# Changing a nanobody against a Selenomonas DUF2283 protein

The target is a DUF2283 domain-containing protein from Selenomonas.

Target sequence: MGEKQVNKYDERHDVLHIFLGSQQNAFADEEAPGVYVNRDEDSDEIVGLTILDYSKKRAAVKEKYPKVNFPLMPTGT

Starting nanobody, numbered sequentially along its chain: QLQLVESGGGLVQAGGSMRLSCAASRNLDLYRPGWHRQAPGKQRELVAKIRGGIIIYADSVKGRFTISRDNTKNTVYLQMNSLKVEDTAVYYCAARDSTIRVRYWGQGTQVTVSS

Co-folded model of the target and the binder:
Amino acid sequence: MGEKQVNKYDERHDVLHIFLGSQQNAFADEEAPGVYVNRDEDSDEIVGLTILDYSKKRAAVKEKYPKVNFPLMPTGT
Amino acid sequence: QLQLVESGGGLVQAGGSMRLSCAASRNLDLYRPGWHRQAPGKQRELVAKIRGGIIIYADSVKGRFTISRDNTKNTVYLQMNSLKVEDTAVYYCAARDSTIRVRYWGQGTQVTVSS
């Protein structure tokens, strides 16, 4: 079906990286403060996101990009 | 950080000409400039870009539009000739930093081509 989303969360800096496709032809647009959207230069399709201060922004980015799966934060043990 | 301001848009008759300008807040030598456009209800599309000394145009504007820049004024231009109603859109200036792979966008300027 579609390609699988890959997430990489930097817990130390609270930065979420989302990979949705090839980054080879992509540039990042800052579409909200600290929200960088990697778009293919030719197709303008979203191929990734980088979100600073992710723990504080999860609800807002989920509303703005409803088709992207935003992971819950890891809970402490 | 980099700010881009488009100007020169407006109403023009089909077959006419118009020149858009994009003023940059920093030295454009460090960036790859380009123009995009978005018509109502359509996806944003590339119009023209400068990439390492090569100029690339969308097929729909090739031969009618010319991108240029004046680095002494930190300004990018789009000369639009033989305008068609289909060219009606908001035109956006973009500047690409290839080192950090970030694009910067202007606010857009409306171009309306009447028949």

All structures and binding effects described here, however plausible, are computed predictions and not measurements.

## R51V, R96G, S98L and R101G

Do R51V, R96G, S98L and R101G make the starting nanobody a weaker binder? Yes, it is predicted to be far weaker, so the starting sequence remains the parent.

In the parent's CDR3 loop, R96 and R101 both lie against target F27. R96 also forms a salt bridge with target E41, and R101 hydrogen-bonds to the target backbone at Q24, A26 and A28. Binder S98 only grazes F27, and R51 has no steady partner. The new design cannot be placed reliably. Removing both CDR3 side chains may leave too little grip in this background, but no single change can be blamed.

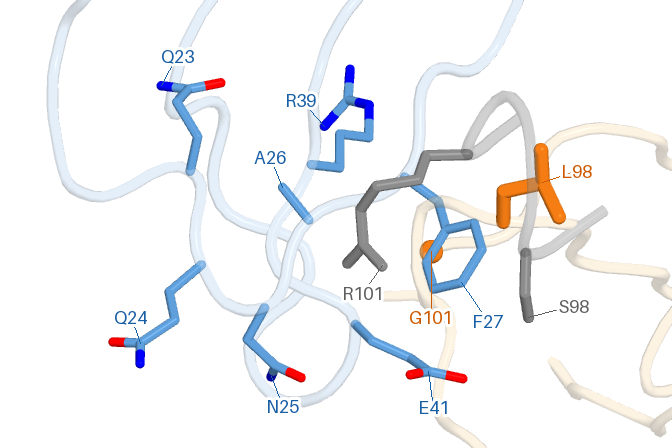
R101G and S98L are laid onto the parent's pose near target Q24, A26 and F27, with old side chains gray, new ones orange and target residues blue. Each close-up shows one of several predicted models, with close polar atoms joined by dashes; the text counts only contacts that most of the models share.

## I55P, T99V and V102L

What verdict would you give I55P, T99V and V102L? Neutral; predicted binding is about flat, and the parent stays.

Binder positions 55 and 99 make no lasting contact before or after. V102 only brushes target F27 and A28, whereas the longer leucine settles against target A28 and Y36. That added packing brings no evident gain in this combination.

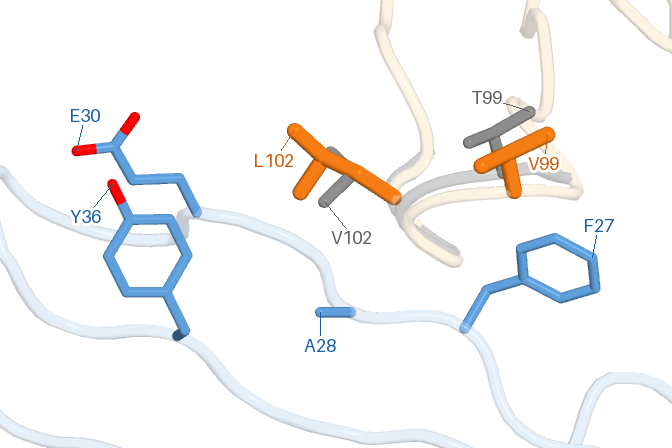
V102L and T99V are shown with target F27, A28 and Y36.

## L30N, R96G and V102L

Where does the design with L30N, R96G and V102L land relative to the parent? Far above it in predicted binding, and all three changes are carried forward.

Binder L102 again meets target A28 and Y36, while position 30 stays out of contact. Glycine at 96 gives up the arginine's hold on target F27 and E41, but R32 in CDR1 takes over, resting on the ring and pairing with the carboxylate. Binder K49 gains a hydrogen bond to the E41 backbone, and R101 loses its bond to target Q24. Clearing bulk from 96 plausibly makes room for R32, although R96G is not tested alone.

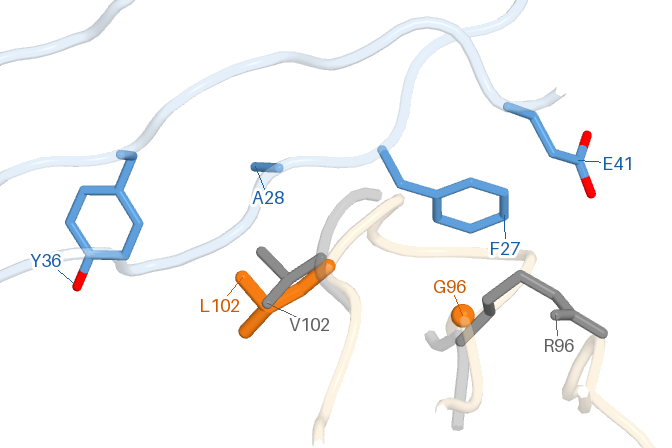
V102L and R96G are shown with target F27, A28, Y36 and E41.

## R32L, R51V, I100T and R101P

R32L, R51V, I100T and R101P: keep or toss? Toss; predicted binding worsens.

In the parent, R32 pairs with target E41, R51 with target E41 and D42, and R101 shares a backbone hydrogen bond with target A28. The design docks differently: L32 touches target H13 and L52, V51 sits among target V15, H17, T50 and L52, and P101 also meets L52. Binder position 100 is unengaged in both. Lost positive charge, together with proline's lack of a backbone NH, may make the original site less attractive.

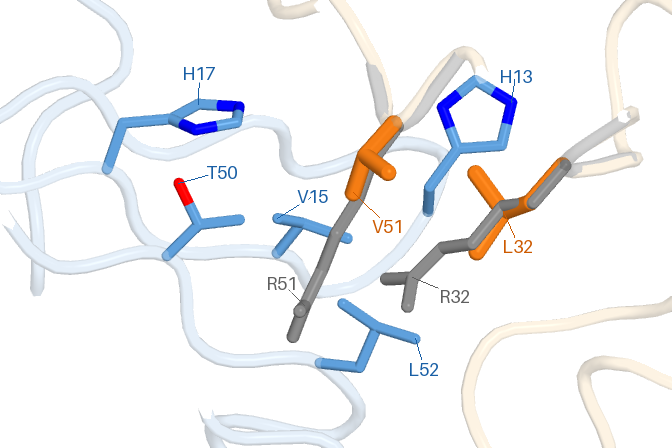
R51V and R32L are shown near target H13, V15, H17, T50 and L52, with the parent laid onto the new pose.

## K49N, R51N, G96W and R103W

Might K49N, R51N, G96W and R103W weaken the binder? Yes, greatly, according to the prediction, and the parent is retained.

Binder K49 and R51 pair with target E41 and D42, and R103 with target D29 and D44. Neither asparagine nor tryptophan can replace those salt bridges, and W96 may crowd the space beside target F27. These are inferences from the parent, since the design has no dependable modelled position.

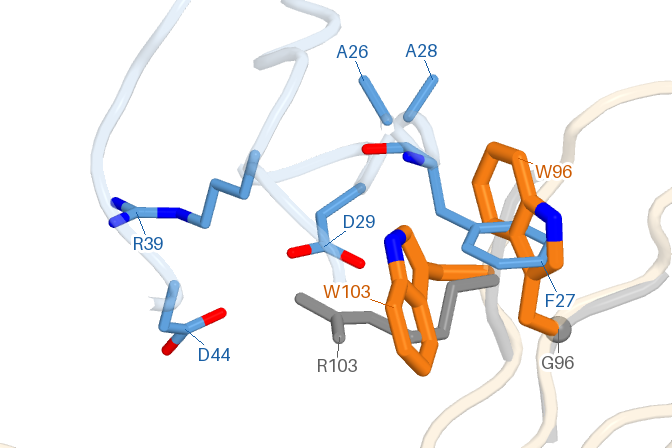
R103W and G96W are laid onto the parent's pose near target F27, D29 and D44.

## R32H, R101D and R103T

How would you judge R32H, R101D and R103T for binding? Unfavourable; computed binding falls sharply, and the changes are dropped.

Each of these binder arginines leans on target F27, and R32 and R103 also pair with target acids. No convincing complex emerges without them. Shorter side chains probably cover the ring less well, and aspartate brings negative charge toward an already acidic surface.

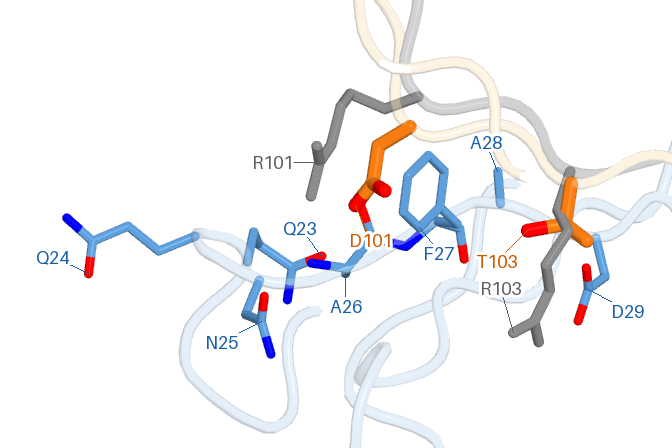
R101D and R103T are laid onto the parent's pose near target A26, F27, A28 and D29.

## R51V, I56N, S98L and R101G

Where do R51V, I56N, S98L and R101G put the design relative to the parent? Above it in predicted binding, so it becomes the new parent.

Binder L98 lies against target F27, which serine hardly reaches. G101 gives up contact with target A26 and F27 but keeps the backbone hydrogen bond to A28, which needs no side chain. V51 loses the salt bridges to target E41 and D42, binder K49 loses its bond to the E41 backbone, and position 56 has no steady partner. Hydrophobic cover for F27 may outweigh these losses.

This sequence contains every change from the first design, which fares so poorly, plus L30N, I56N and V102L. Background therefore matters. The packing of L102 is a plausible source of the difference, though it is not isolated.

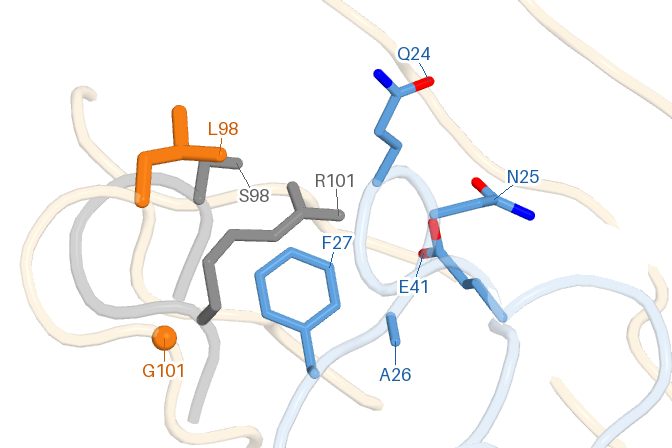
R101G and S98L are shown with target A26, F27 and E41.

## R32K, L98I, G101S and L102W

R32K, L98I, G101S and L102W: keep or toss, binding-wise? Toss; modelled binding is much worse.

The parent holds target F27 with R32 and L98, and target A28 with G101 and L102, while the design finds no reliable placement. Lysine keeps the charge that suits target E41 but lacks arginine's flat guanidinium group, and tryptophan may be too large beside target Y36. With net charge unchanged, shape is the likelier problem.

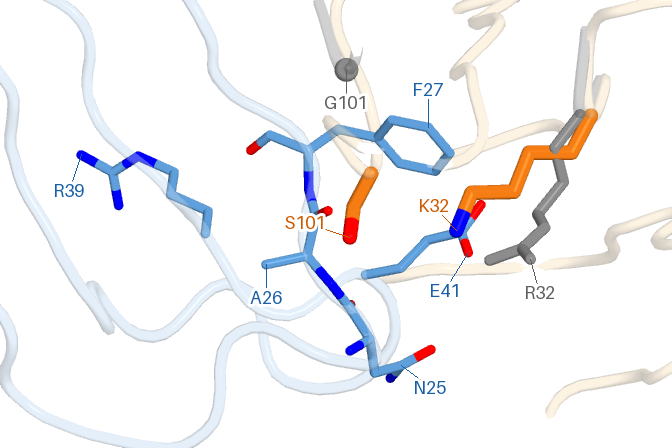
R32K and G101S are laid onto the parent's pose near target A26, F27 and E41.

## R32V, I55P, N56Q and T99I

Could you tell whether R32V, I55P, N56Q and T99I give a weaker binder? They do, by a wide predicted margin, and the parent stands.

Binder V32 still touches target F27 but cannot form arginine's salt bridge with E41. Elsewhere, binder K49 loses its pairing with target D42, and binder R44 parts from target D44 and the like-charged R39. Positions 55, 56 and 99 make no steady contact in either design, so R32V is the leading suspect, although the others could affect loop shape.

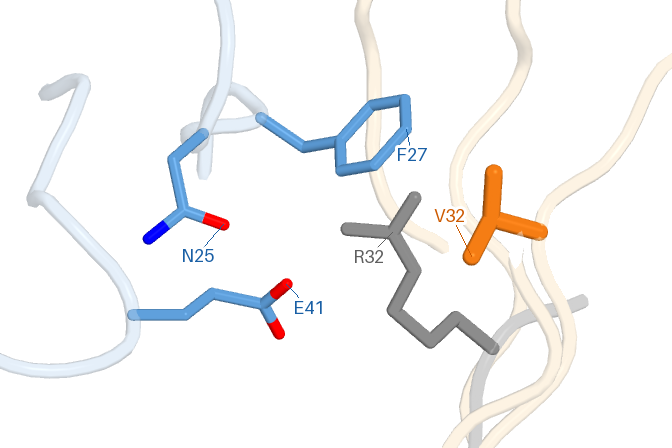
R32V is shown with target N25, F27 and E41.

## G96D, D97N, L98Y and R103Y

What is your verdict on G96D, D97N, L98Y and R103Y? Unfavourable; predicted binding drops steeply, and none is kept.

In the parent, G96 and D97 skim target F27, L98 rests on it, and R103 bridges to target D29 and D44. The design's position is uncertain. Tyrosine at 103 removes the charge those acids pair with, and aspartate at 96 may both crowd F27 and repel target E41.

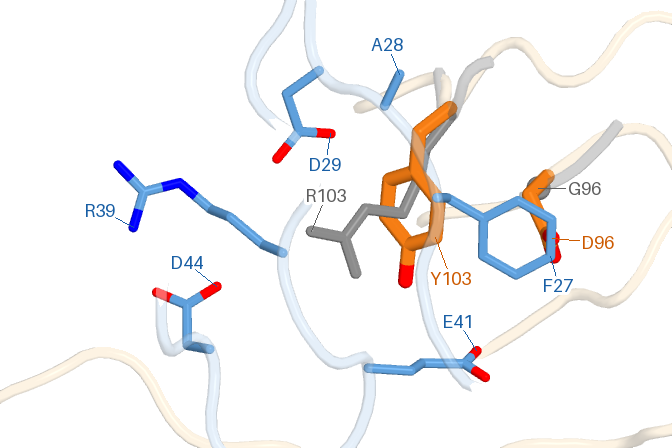
R103Y and G96D are laid onto the parent's pose near target F27, D29, E41 and D44.

## K49T, L102F and R103L

Where does the K49T, L102F and R103L design stand against the parent? Far below it in computed binding, so it is set aside.

Threonine cannot reproduce the salt bridges from binder K49 to target E41 and D42, nor leucine those from R103 to target D29 and D44. Phenylalanine adds bulk where L102 fits against target A28 and Y36. No trustworthy arrangement is found, which suggests that hydrophobic surface does not substitute for charge here.

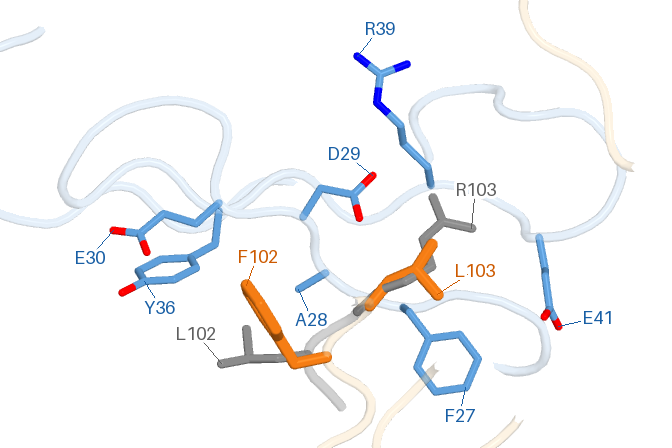
R103L and L102F are laid onto the parent's pose near target F27, A28, D29 and Y36.

## R32I, K49N and R103K

Should R32I, K49N and R103K be kept or tossed? Tossed; binding is expected to be far worse.

Binder R32 and K49 both pair with target E41, and both become neutral. K103 could in principle still pair with target D29 and D44, but the design does not dock convincingly. A positive charge at 103 seems insufficient once E41 has lost its partners, and whether lysine alone would serve there remains open.

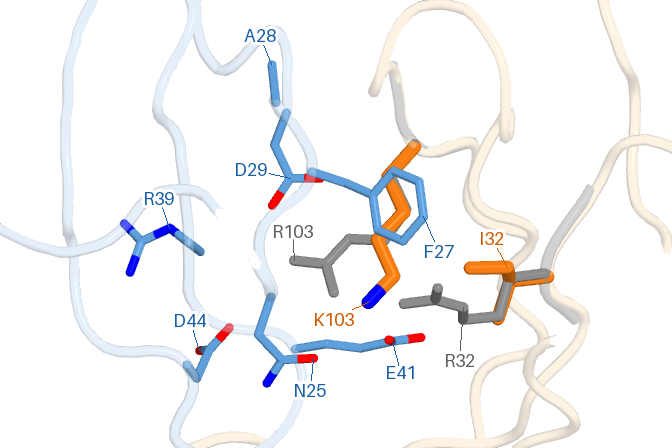
R103K and R32I are laid onto the parent's pose near target F27, D29, E41 and D44.

## R32Y, K49H and G96I

Is the binder weaker with R32Y, K49H and G96I? Yes, much weaker in the prediction, so the parent is unchanged.

Tyrosine might lie on target F27 as binder R32 does, but neither it nor a mostly neutral histidine at 49 is likely to restore the parent's salt bridges to target E41 and D42. Isoleucine also fills the room that G96 leaves beside F27. Without a reliable complex, lost charge and crowding both remain conjecture.

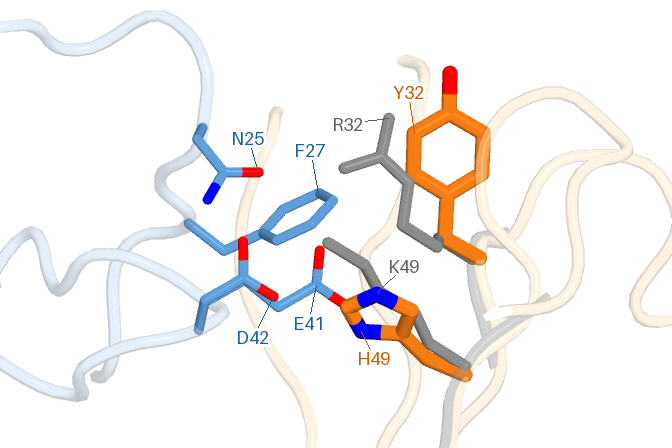
R32Y and K49H are laid onto the parent's pose near target F27, E41 and D42.

## G96A, G101V, L102T and R103I

How do you rate G96A, G101V, L102T and R103I? Unfavourable; modelled binding goes far down, and the design is discarded.

The parent's residues 101 to 103 run along a target strand, with backbone hydrogen bonds to A28. The β-branched replacements generally suit strands, yet no clear binding mode appears. Threonine probably loses leucine's reach to target Y36, and isoleucine cannot pair with target D29 or D44. Any cost of alanine at 96, beside target F27, cannot be separated out.

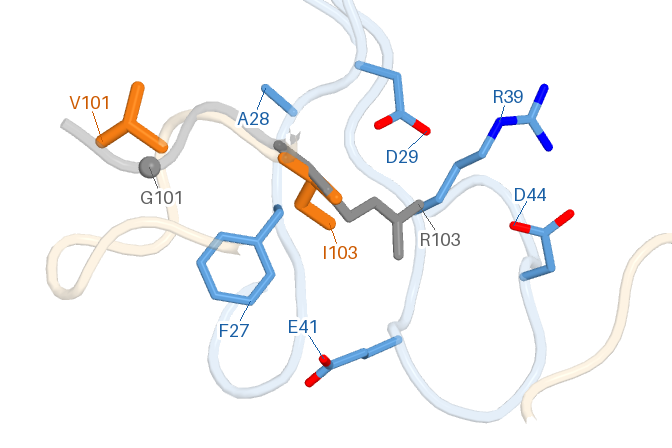
R103I and G101V are laid onto the parent's pose near target F27, A28, D29 and D44.

## K49F, G96R, L98F and L102F

Where does the design with K49F, G96R, L98F and L102F land? Far below the parent in predicted binding, and it goes no further.

Phenylalanine at 49 removes the charge facing target E41 and D42, and rigid rings replace the binder leucines that meet target F27, A28 and Y36. Arginine at 96 engages F27 and E41 in the starting design, but here it may compete with binder R32. The modelled placement is too uncertain to confirm this.

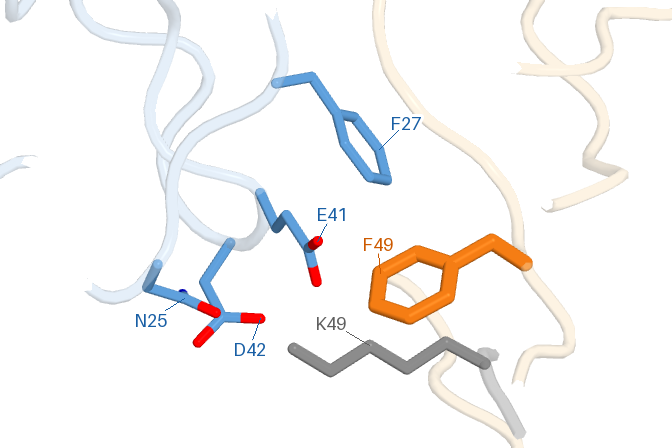
K49F is shown with target F27, E41 and D42.

## G96I, D97P, L102Y and R103W

G96I, D97P, L102Y and R103W: keep or toss? Toss; predicted binding deteriorates greatly.

Binder G96 and D97 touch target F27 only lightly, but isoleucine and proline could stiffen and reshape the loop. Tyrosine enlarges the side chain facing target A28 and Y36, and tryptophan forfeits the salt bridges from R103 to target D29 and D44. Any of these might explain why no settled complex appears.

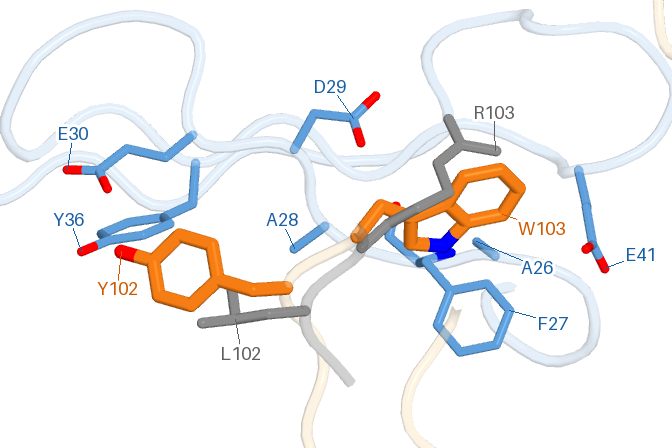
R103W and L102Y are laid onto the parent's pose near target F27, A28, D29 and Y36.

## R32E, G101P and R103N

Would R32E, G101P and R103N make this a weaker binder? Yes, far weaker as computed, and the parent stays.

Glutamate puts a like charge where binder R32 pairs with target E41. Proline may disrupt the backbone bond between G101 and target A28, and asparagine lacks the charge that R103 offers target D29 and D44. The design cannot be positioned with confidence, consistent with damage across the interface.

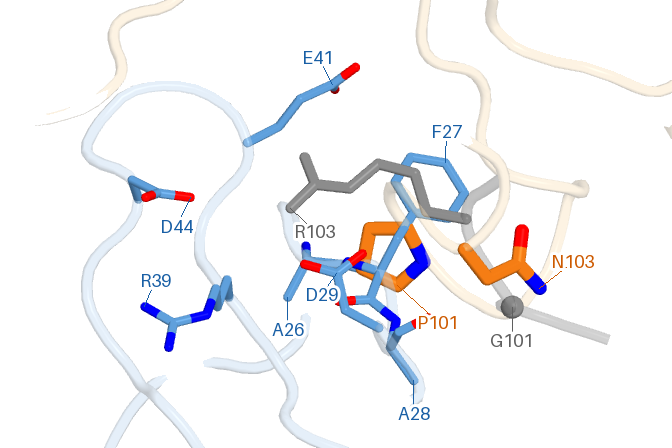
R103N and G101P are laid onto the parent's pose near target F27, A28, D29 and D44.

## R32L, L98I and L102F

What verdict do R32L, L98I and L102F earn? Unfavourable; predicted binding falls a long way, and the parent is kept.

Leucine at 32 could cover target F27 but cannot pair with E41 as arginine does. The other changes keep hydrophobic character while altering the shapes presented to target F27, A28 and Y36. No credible placement results even with binder K49 and R103 intact, suggesting that those charges cannot hold the site unaided.

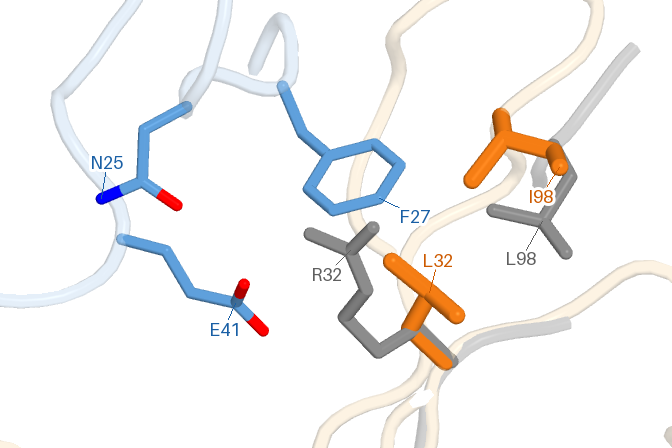
R32L and L98I are laid onto the parent's pose near target N25, F27 and E41.

## L30N, R51V, I56N, R96G, S98L, R101G and V102L together

The best design overall carries these seven changes. It is predicted to bind far better than the start, with moderate confidence in the modelled interface.

Final sequence: QLQLVESGGGLVQAGGSMRLSCAASRNLDNYRPGWHRQAPGKQRELVAKIVGGIINYADSVKGRFTISRDNTKNTVYLQMNSLKVEDTAVYYCAAGDLTIGLRYWGQGTQVTVSS

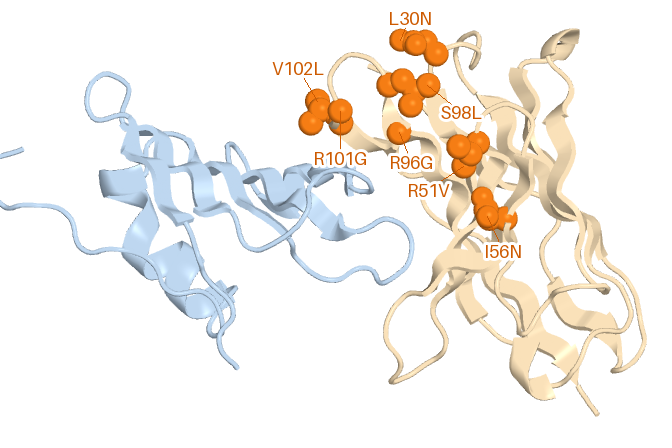
The whole final complex is shown with the target pale blue, the binder pale orange and side chains that differ from the start as orange spheres.

The predictions favour a binder that surrounds target F27 and meets the nearby acids with positive charge. Arginine at 32 covers F27 while pairing with target E41, lysine at 49 pairs with target E41 and D42, and arginine at 103 covers F27 while pairing with target D29 and D44. The unchanged framework helps too: R44 pairs with those same aspartates, W105 hydrogen-bonds to target D29, and L46 rests against target D42.

In CDR3, the favoured combination is glycine at 96, apparently leaving room for R32, leucine at 98 against target F27, and leucine at 102 against target A28 and Y36. The backbone at 101 and 103 bonds to target A28, and glycine suffices at 101 in this setting.

The predictions disfavour designs that strip charge from binder positions 32, 49 or 103, refill position 96, put proline at 101, or swap the CDR3 leucines for aromatic or β-branched residues. Because every design changes several residues at once, these preferences apply most securely in combination.